# Nanobody swaps against a Roseomonas KTSC domain protein

A tryptophan set in a loop, among alanines, a threonine and aspartates, is the most distinctive residue of this site. The target is a KTSC domain-containing protein from Roseomonas, or possibly one domain of it.

Target: MPQLNSSAIERIEHDPGSSLLAVWFRQESGRQRGPYLFQGVPRMLYEEFARSPSPGSFYNRRIKDRFRIAAWTDDPAGASLPGP

Starting nanobody: QVQLVESGGGSVQAGGSLRLSCAASGSTLSSYIMAWFRQAPGKGREGVAVIFGTITDYDAVKGRFTISQDNAKNTLYLQMNSLKPEDTAMYYCAATVVDLSGSVRRPRYDADYWGQGTQVTVSS

The two are predicted to dock like this:
């Protein structure tokens, strides 16, 4: 059975000046992963994300694999994005 | 090309506070993902805090450290409260170019530009 809360969105932030979206995930272990920094995310899309009643679904439909990723993760080079 | 110079390190008793500063020249800090790293004797270098614009994050267990930057002074800060002996380390200011080659994924403990470091020693 898939565990949606295992990839639940813990926190999102947006920097309007650079259009960077930051996303933090909570793993099944309770360990936080992130931030994953997505480039070129419009402020309006971030606001839709922030008010979404289903953040995990929103992420998979509108964010995941739609924007170039920059910056540090917990996993050096080659790490896959977390998914549901 | 940015040059980074840390200051504010020193010796302090456990429970004390220090504020580290990182003065930047050659470029504006707002163009970089800025970070503090630390390296204790005999250990690998580890990330402590990161800031870009309004986005911050910490590799802190208890929320004792606060990263900030003053773009008008082109200076990065790390406020360190409730210091413990395990916080003893060389602290480095670091900068990473966001768009250097597009979607470049960087090792968590690496950056494009580094300061020389400032020592923090916490005695019990």
């Amino acid at each position: 059975m898939p565990q949606l809360n295992s990839s639940a969105i813990e926190r999102i932030e947006h920097d309007p000046g650079s259009s960077l979206l930051a996303v933090w995930f909570r793993q099944e272990s309770g360990r936080q992963r992130g931030p994953y920094l997505f480039q070129g995310v419009p402020r309006m899309l971030y606001e839709e994300f922030a008010r979404s009643p289903s953040p995990g679904s929103f992420y998979n439909r509108r964010i995941k694999d739609r924007f170039r990723i920059a910056a540090w993760t917990d996993d050096p080079a080659g790490a896959s994005l977390p998914g549901p | 090309q940015v040059q980074l110079v840390e200051s504010g390190g020193g010796s302090v008793q456990a429970g004390g506070s220090l504020r580290l500063s990182c003065a930047a020249s050659g470029s504006t800090l707002s163009s970089y993902i800025m970070a503090w790293f630390r390296q204790a004797p005999g250990k690998g270098r580890e990330g402590v805090a990161v800031i870009f614009g309004t986005i911050t994050d910490y590799d802190a267990v208890k929320g004792r450290f606060t990263i900030s930057q003053d773009n008008a002074k082109n200076t990065l800060y790390l406020q360190m409260n409730s210091l413990k002996p395990e916080d003893t380390a060389m602290y480095y200011c670091a900068a990473t170019v966001v768009d250097l080659s597009g979607s470049v994924r960087r090792p968590r403990y690496d950056a494009d530009y580094w300061g020389q470091g400032t020592q923090v020693t916490v005695s019990s």

All structures and changes in binding here are predictions, with nothing measured. Numbering is sequential along each chain rather than by an antibody scheme. Every swap is in the nanobody's binding loops (CDR1 to CDR3), and each mutant is made from, and compared with, the best so far: the working design.

## Ala35 to Ile, Ile55 to Phe, Arg106 to Leu

These swaps fall one in each CDR. The starting nanobody has no reliable placement on the target, so the old contacts are unknown. Modeling suggests that the mutant loses affinity. It cannot be placed either, leaving the loss unexplained.

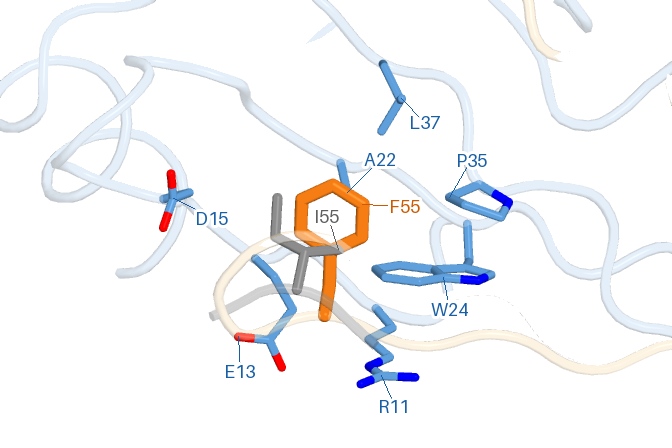
Ile55 to Phe near target Asp15, Ala22 and Trp24, with the old side chain gray, the new one orange and target residues blue. These views use one predicted model apiece and draw its polar contacts as dashes; the discussion ignores those that don't recur across predictions.

## Ser103 to Ile, Arg105 to His

Neither CDR3 residue has a known partner. With Ile103 and His105 in place, predicted binding is about the same. The placement remains uncertain, and the swaps are not kept.

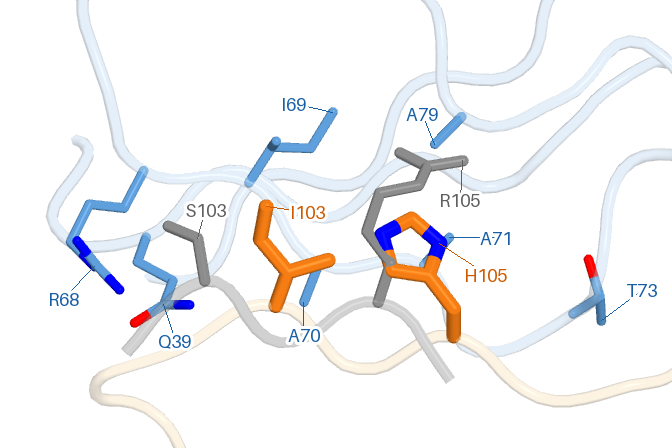
Ser103 to Ile and Arg105 to His near target Arg68, Ala71 and Thr73.

## Asp99 to Phe

Asp99 in CDR3 also has no assignable contact. Swapping in Phe is expected to leave an equally good binder. The ring only grazes target Gln39, probably too little to matter, and is not kept.

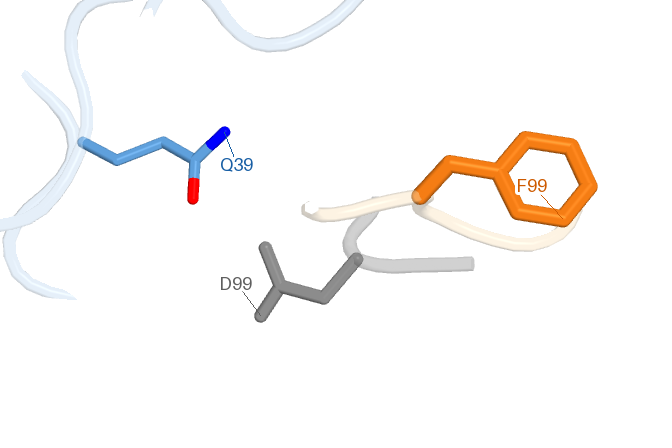
Asp99 to Phe beside target Gln39.

## Ala35 to Tyr, Ile55 to Thr, Asp99 to Arg, Arg108 to Lys

The old residues span all three CDRs, with no established contacts. Here the swaps lower predicted binding. No dependable structure shows why, and the starting sequence remains the working design.

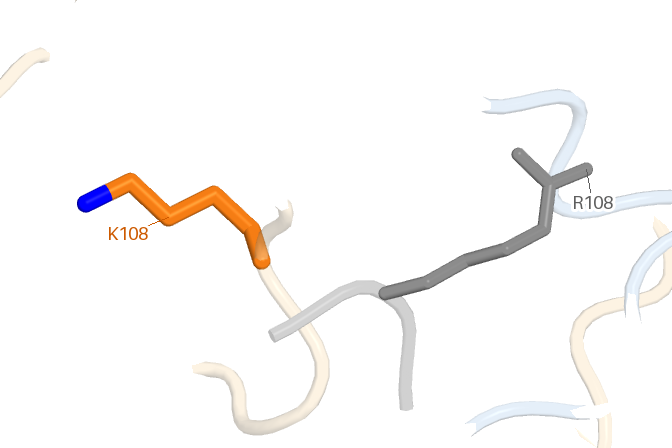
Arg108 to Lys, with the old binder laid onto the new pose and no target residue close enough to draw.

## Asp110 to Ser

Asp110 is a CDR3 acid with no known partner. Modeling suggests that, with Ser in its place, the nanobody gains affinity. Ser110 hydrogen-bonds to target Asp75 through both backbone and side chain. A neutral hydroxyl plausibly suits this acidic loop better than a carboxylate, which it would repel. This becomes the working design.

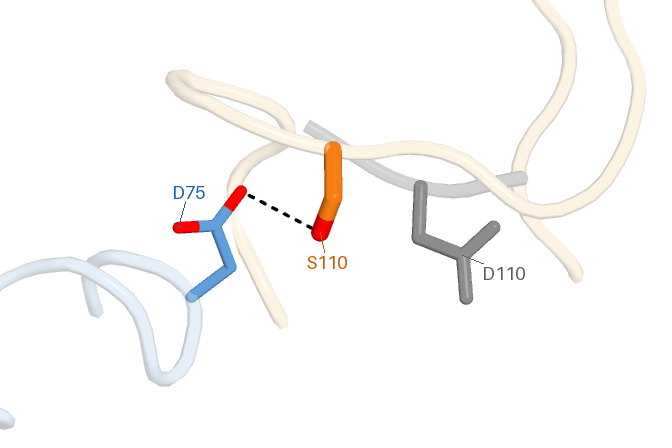
Asp110 to Ser beside target Asp75.

## Thr54 to Arg, Gly102 to Pro

Thr54 in CDR2 hydrogen-bonds to target Asp15 and the backbone of target His14, while Gly102 in CDR3 brushes target Ile69 and Ala70. With Arg54 and Pro102 in place, predicted binding is weaker, and the placement becomes uncertain. Losing the hydroxyl or stiffening CDR3 could be responsible.

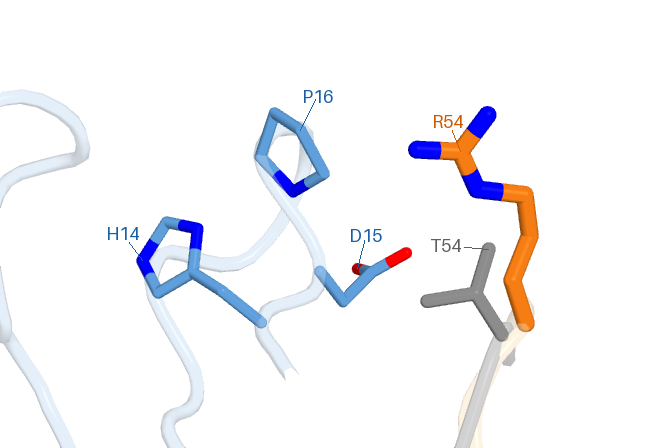
Thr54 to Arg near target His14, Asp15 and Pro16.

## Ile55 to Leu

Ile55 in CDR2 rests against target Asp15, Ala22 and Trp24. Swapping in Leu is expected to leave a weaker binder. No reliable contacts emerge, but since the two residues differ only in branching, shape seems to matter in this version of the loop.

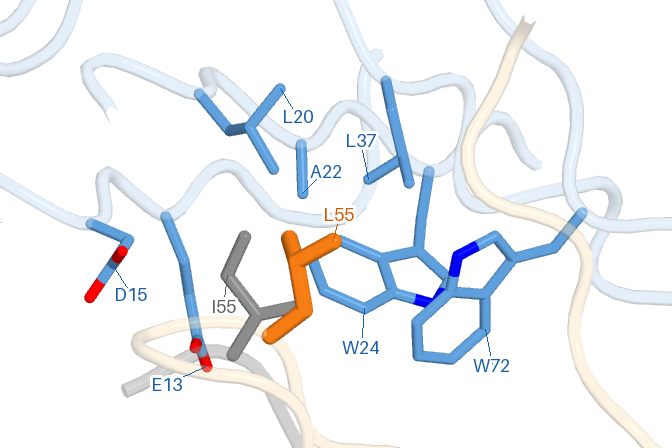
Ile55 to Leu, laid onto the earlier design's pose, near target Asp15, Ala22 and Trp24.

## Phe52 to Asn, Leu100 to Phe

Phe52 in CDR2 lies against target Leu20 and Trp72. Leu100 in CDR3 meets target Leu20 and Gln39, with a backbone hydrogen bond to the latter. Here the swaps sharply lower predicted binding, leaving no trustworthy placement. Asn may give up hydrophobic packing, or the larger Phe100 may crowd it.

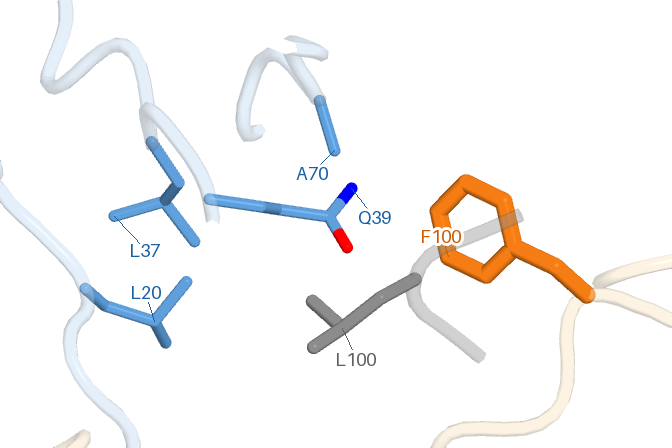
Leu100 to Phe, laid onto the earlier design's pose, near target Leu20 and Gln39.

## Thr54 to His

Thr54, the partner of target His14 and Asp15, now changes alone. Modeling suggests that the nanobody loses affinity with His. The mutant cannot be placed reliably, but a short hydroxyl probably fits those hydrogen bonds better than a ring. The working design still carries only Asp110 to Ser.

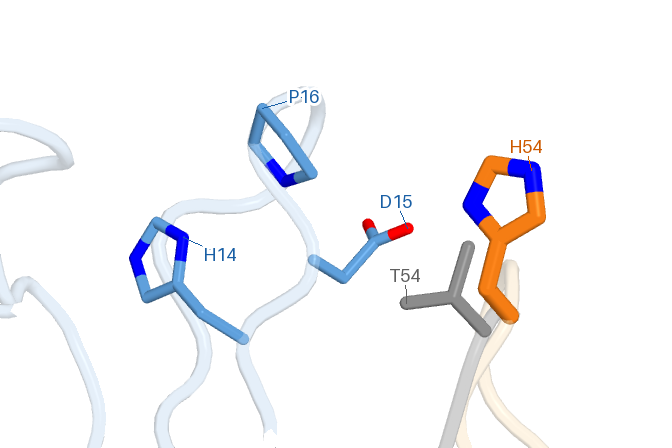
Thr54 to His near target His14, Asp15 and Pro16.

## Val50 to Trp, Arg105 to Tyr

Val50 in CDR2 touches target Trp72, and Arg105 in CDR3 lies against target Asp75. With Trp50 and Tyr105 in place, predicted binding is stronger. Trp50 keeps the contact with target Trp72, Tyr105 skims target Ala71 and Thr73, and binder Asp57 loses a hydrogen bond to target Gln32. A broader surface against the target tryptophan may help, though neither swap is tested alone. Both are kept.

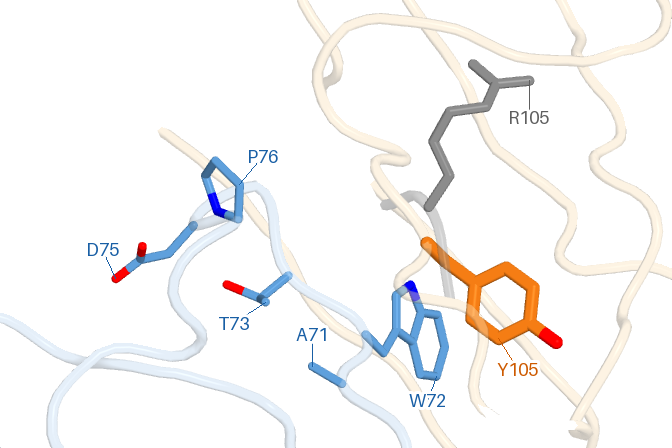
Arg105 to Tyr near target Ala71, Thr73 and Asp75.

## Ile33 to Pro, Thr56 to Ser, Pro107 to Ser

Ile33 in CDR1 and Pro107 in CDR3 both contact target Trp72, while Thr56 in CDR2 hydrogen-bonds to target Arg11. Swapping in Pro33, Ser56 and Ser107 is expected to leave a weaker binder, so they are dropped.

Pro33 still meets target Trp72, but Ser107 only grazes target Thr73 and Asp74, and Ser56 holds target Arg11 by its backbone alone. These losses, or strain from the new proline, may outweigh fresh contacts from binder Thr96, Val98 and Arg106.

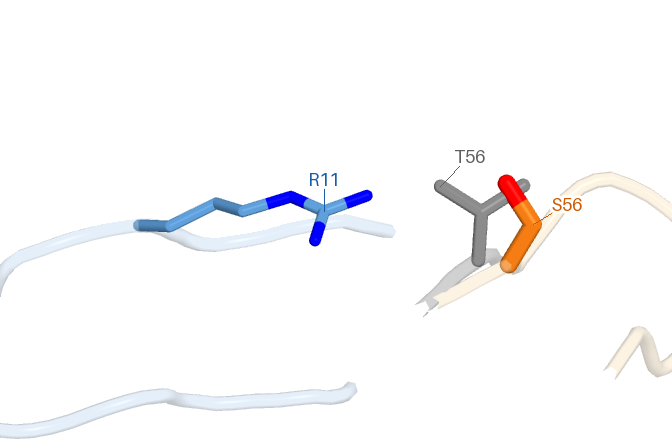
Thr56 to Ser beside target Arg11.

## Asp57 to Thr, Ser103 to Gln, Arg108 to Glu

Asp57 in CDR2 forms a salt bridge with target Arg11 and a hydrogen bond with target Trp24. In CDR3, Ser103 brushes target Ala71 and Arg108 pairs with target Asp74. Here the swaps greatly lower predicted binding, and no dependable complex results. The likely cause is electrostatic: both salt bridges lose their binder partner, and Glu108 would face another acid.

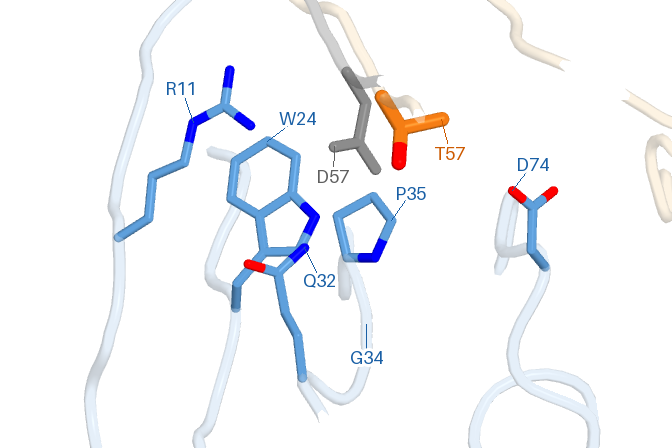
Asp57 to Thr near target Arg11 and Trp24.

## Ile55 to Arg

Ile55 still sits against target Asp15, Ala22 and Trp24. Modeling suggests that the nanobody loses much of its affinity with Arg. The new contacts are uncertain, but a long, charged side chain probably fits this snug spot poorly, despite the nearby acid.

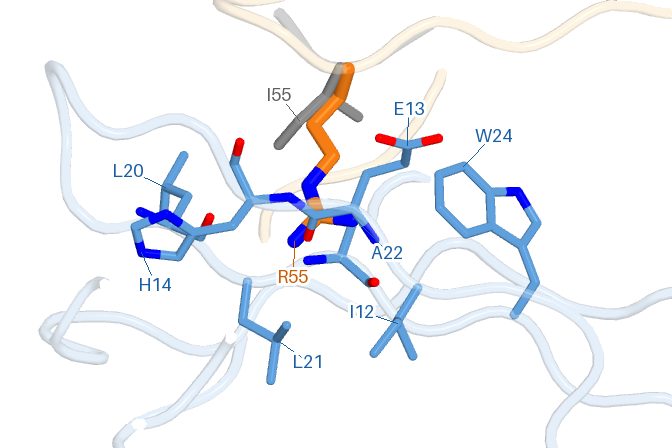
Ile55 to Arg, laid onto the earlier design's pose, near target Glu13, Ala22 and Trp24.

## Val98 to Leu, Pro107 to Asn

In CDR3, Val98 has no lasting target contact and Pro107 leans on target Trp72. With Leu98 and Asn107 in place, predicted binding is stronger, and both are kept.

Leu98 lightly touches target Leu20, Leu37 and Ala70, and Asn107 grazes target Trp72 and Thr73. Nearby, binder Arg106 and Arg108 gain backbone-to-backbone hydrogen bonds with target Ala71 and Thr73, respectively, although Arg108 loses its salt bridge. Removing proline may let CDR3 align with the target loop, but Leu98 could also contribute.

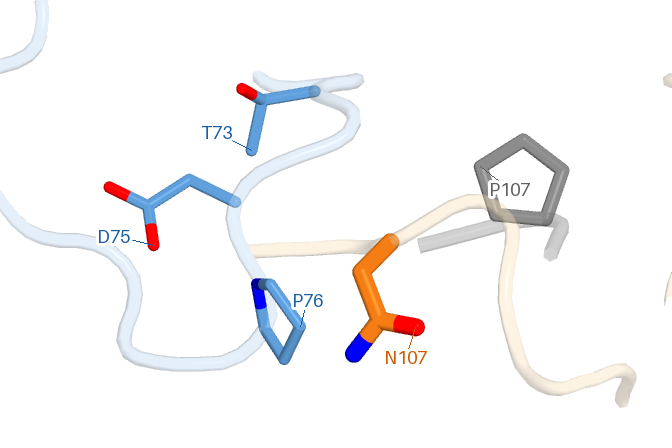
Pro107 to Asn, with the old binder laid onto the new pose, near target Thr73, Asp75 and Pro76.

## Thr54 to Arg, Ile55 to Leu, Asp57 to Asn, Tyr109 to Asp

Thr54 and Ile55 engage target His14 and Asp15, Asp57 holds target Arg11 and Trp24, and Tyr109 in CDR3 rests on target Asp74. Here the swaps raise predicted binding, and all enter the working design.

Arg54 keeps a backbone bond to target Asp15 and reaches target Pro16, while Leu55 extends its packing to target Glu13. Asn57 trades the salt bridge for hydrogen bonds to target Arg11 and Asp74. Asp109 makes no stable contact, but binder Trp50 now meets target Pro35 and Asp74. Leu55 fares worse alone and Arg54 worse alongside Pro102, so their effects may depend on their neighbors, or the other swaps may outweigh them.

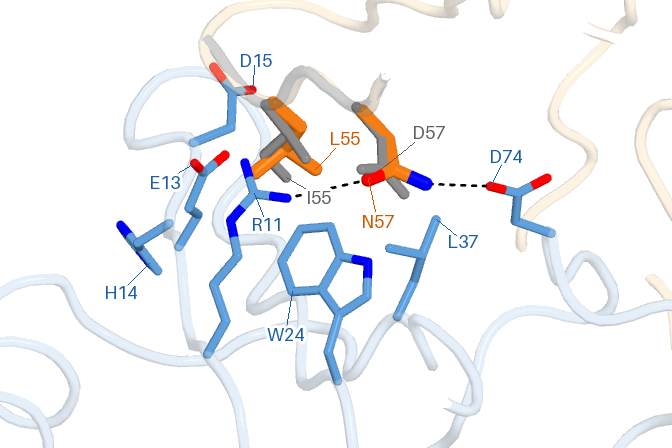
Ile55 to Leu and Asp57 to Asn near target Arg11, Glu13, Trp24 and Asp74.

## Leu100 to Met, Ser101 to His

In CDR3, Leu100 packs against target Gln39 and bonds to it through the backbone, while Ser101 skims target Arg68. Modeling suggests that the mutant loses affinity, so it is dropped. Met100 keeps the packing without the bond, and His101 adds no firm contact. Binder Trp50 also loses target Asp74, and Asn57 its bond to target Arg11, suggesting a disturbance that reaches CDR2.

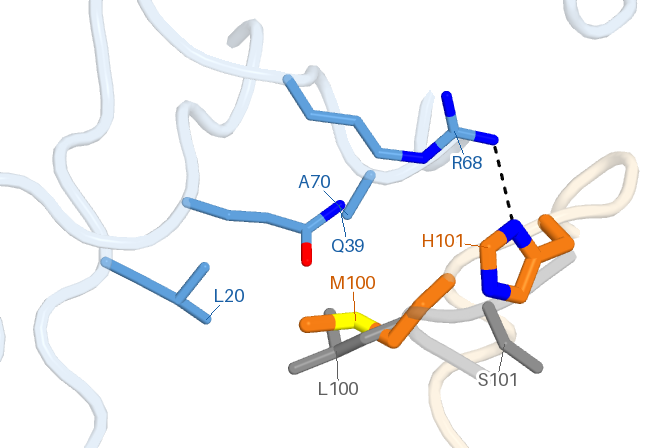
Leu100 to Met and Ser101 to His near target Gln39 and Arg68.

## Arg54 to Thr, Asn57 to Asp, Ser101 to Asp

Arg54 contacts target Asp15 and Pro16, Asn57 bonds to target Arg11 and Asp74, and Ser101 just reaches target Arg68. With Thr54, Asp57 and Asp101 in place, predicted binding is stronger, and all are kept.

Thr54 recovers its hydrogen bonds, and Asp57 its salt bridge and bond to target Trp24. Asp101 makes a backbone hydrogen bond to target Arg68. Binder Tyr105 settles against target Thr73 and Ala77, though Trp50 releases target Asp74. Restored polar pairing in CDR2 plausibly helps, but its share cannot be separated from that of Asp101.

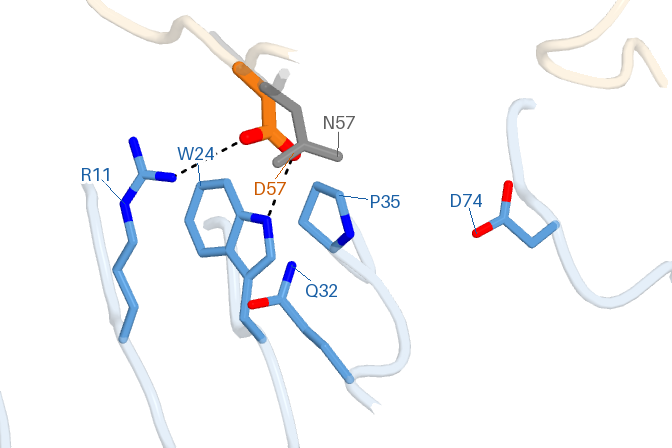
Asn57 to Asp near target Arg11, Trp24 and Asp74.

## Leu100 to Asp, Gly102 to Phe, Arg106 to Leu, Arg108 to Val

Along CDR3, Leu100 holds target Gln39, Gly102 brushes target Arg68 and Ala71, and Arg106 pairs backbones with target Ala71 and Thr73. Arg108 hydrogen-bonds to the backbones of target Gly34, Pro35 and Trp72 and again bridges to target Asp74. Swapping in all four replacements is expected to leave a far weaker binder.

Asp100 bonds instead to target Arg68, Phe102 makes only glancing contacts, Leu106 lies on target Trp72, and Val108 has no steady partner. Dismantling the hydrogen-bond network probably explains the loss.

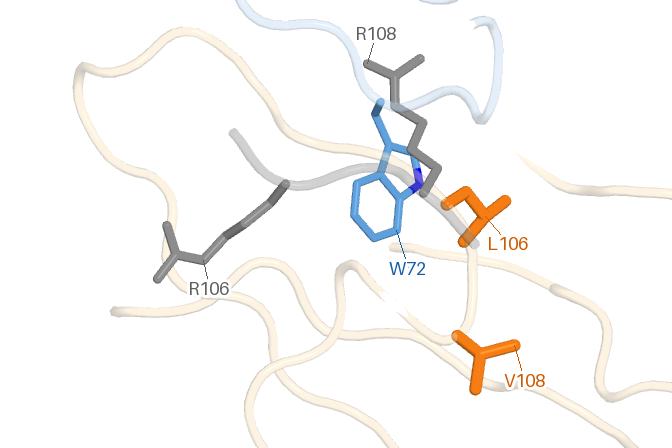
Arg106 to Leu and Arg108 to Val, with the old binder laid onto the new pose, near target Trp72.

## Arg108 to Gly

Arg108, which links the target loops bearing Pro35 and Trp72, now changes alone. Here Gly steeply lowers predicted binding. It only grazes target Gly78, the nanobody shifts, and binder Tyr105 and Arg106 lose contacts too. The arginine therefore appears to anchor this stretch of CDR3, and it stays.

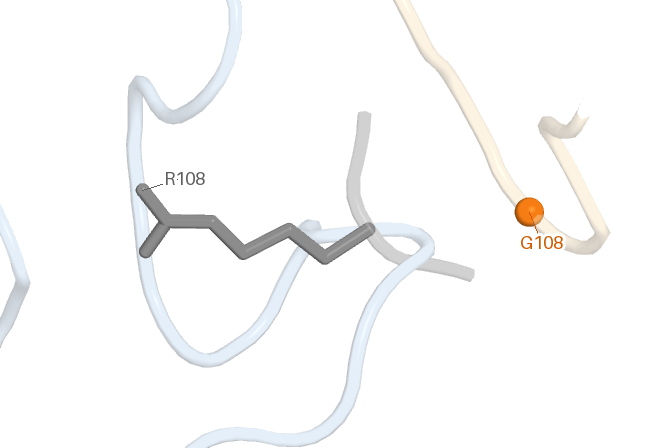
Arg108 to Gly, with the old binder laid onto the new pose and no target residue close enough to draw.

## The resulting design

The best design carries Val50 to Trp, Ile55 to Leu, Val98 to Leu, Ser101 to Asp, Arg105 to Tyr, Pro107 to Asn, Tyr109 to Asp and Asp110 to Ser. It is predicted to bind far better than the start, with a confidently modeled interface.

Final nanobody: QVQLVESGGGSVQAGGSLRLSCAASGSTLSSYIMAWFRQAPGKGREGVAWIFGTLTDYDAVKGRFTISQDNAKNTLYLQMNSLKPEDTAMYYCAATVLDLDGSVYRNRDSADYWGQGTQVTVSS

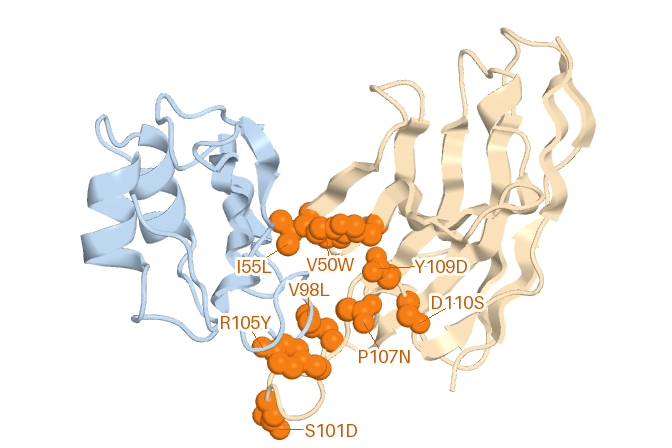
The whole final complex, with the target pale blue, the binder pale orange and side chains that differ from the start as orange spheres.

## What this target wants

In CDR3, the predictions most clearly favor Arg108, whose long, positive side chain reaches both the target backbone and target Asp74. They also favor backbone pairing at binder position 106, Tyr105 along the same target loop, Leu100 against target Gln39, and a neutral hydroxyl at 110. Around target Trp72 and Leu20, they favor hydrophobic cover from Ile33, Trp50 and Phe52.

In CDR2, the preferred arrangement is a small hydroxyl at 54 for target His14 and Asp15, a branched aliphatic residue at 55, and a carboxylate at 57 for target Arg11 and Trp24. The predictions argue against removing Arg108, putting Arg at 55 or His at 54, and leaving an acid at 110. Most other preferences come from grouped swaps and are less certain.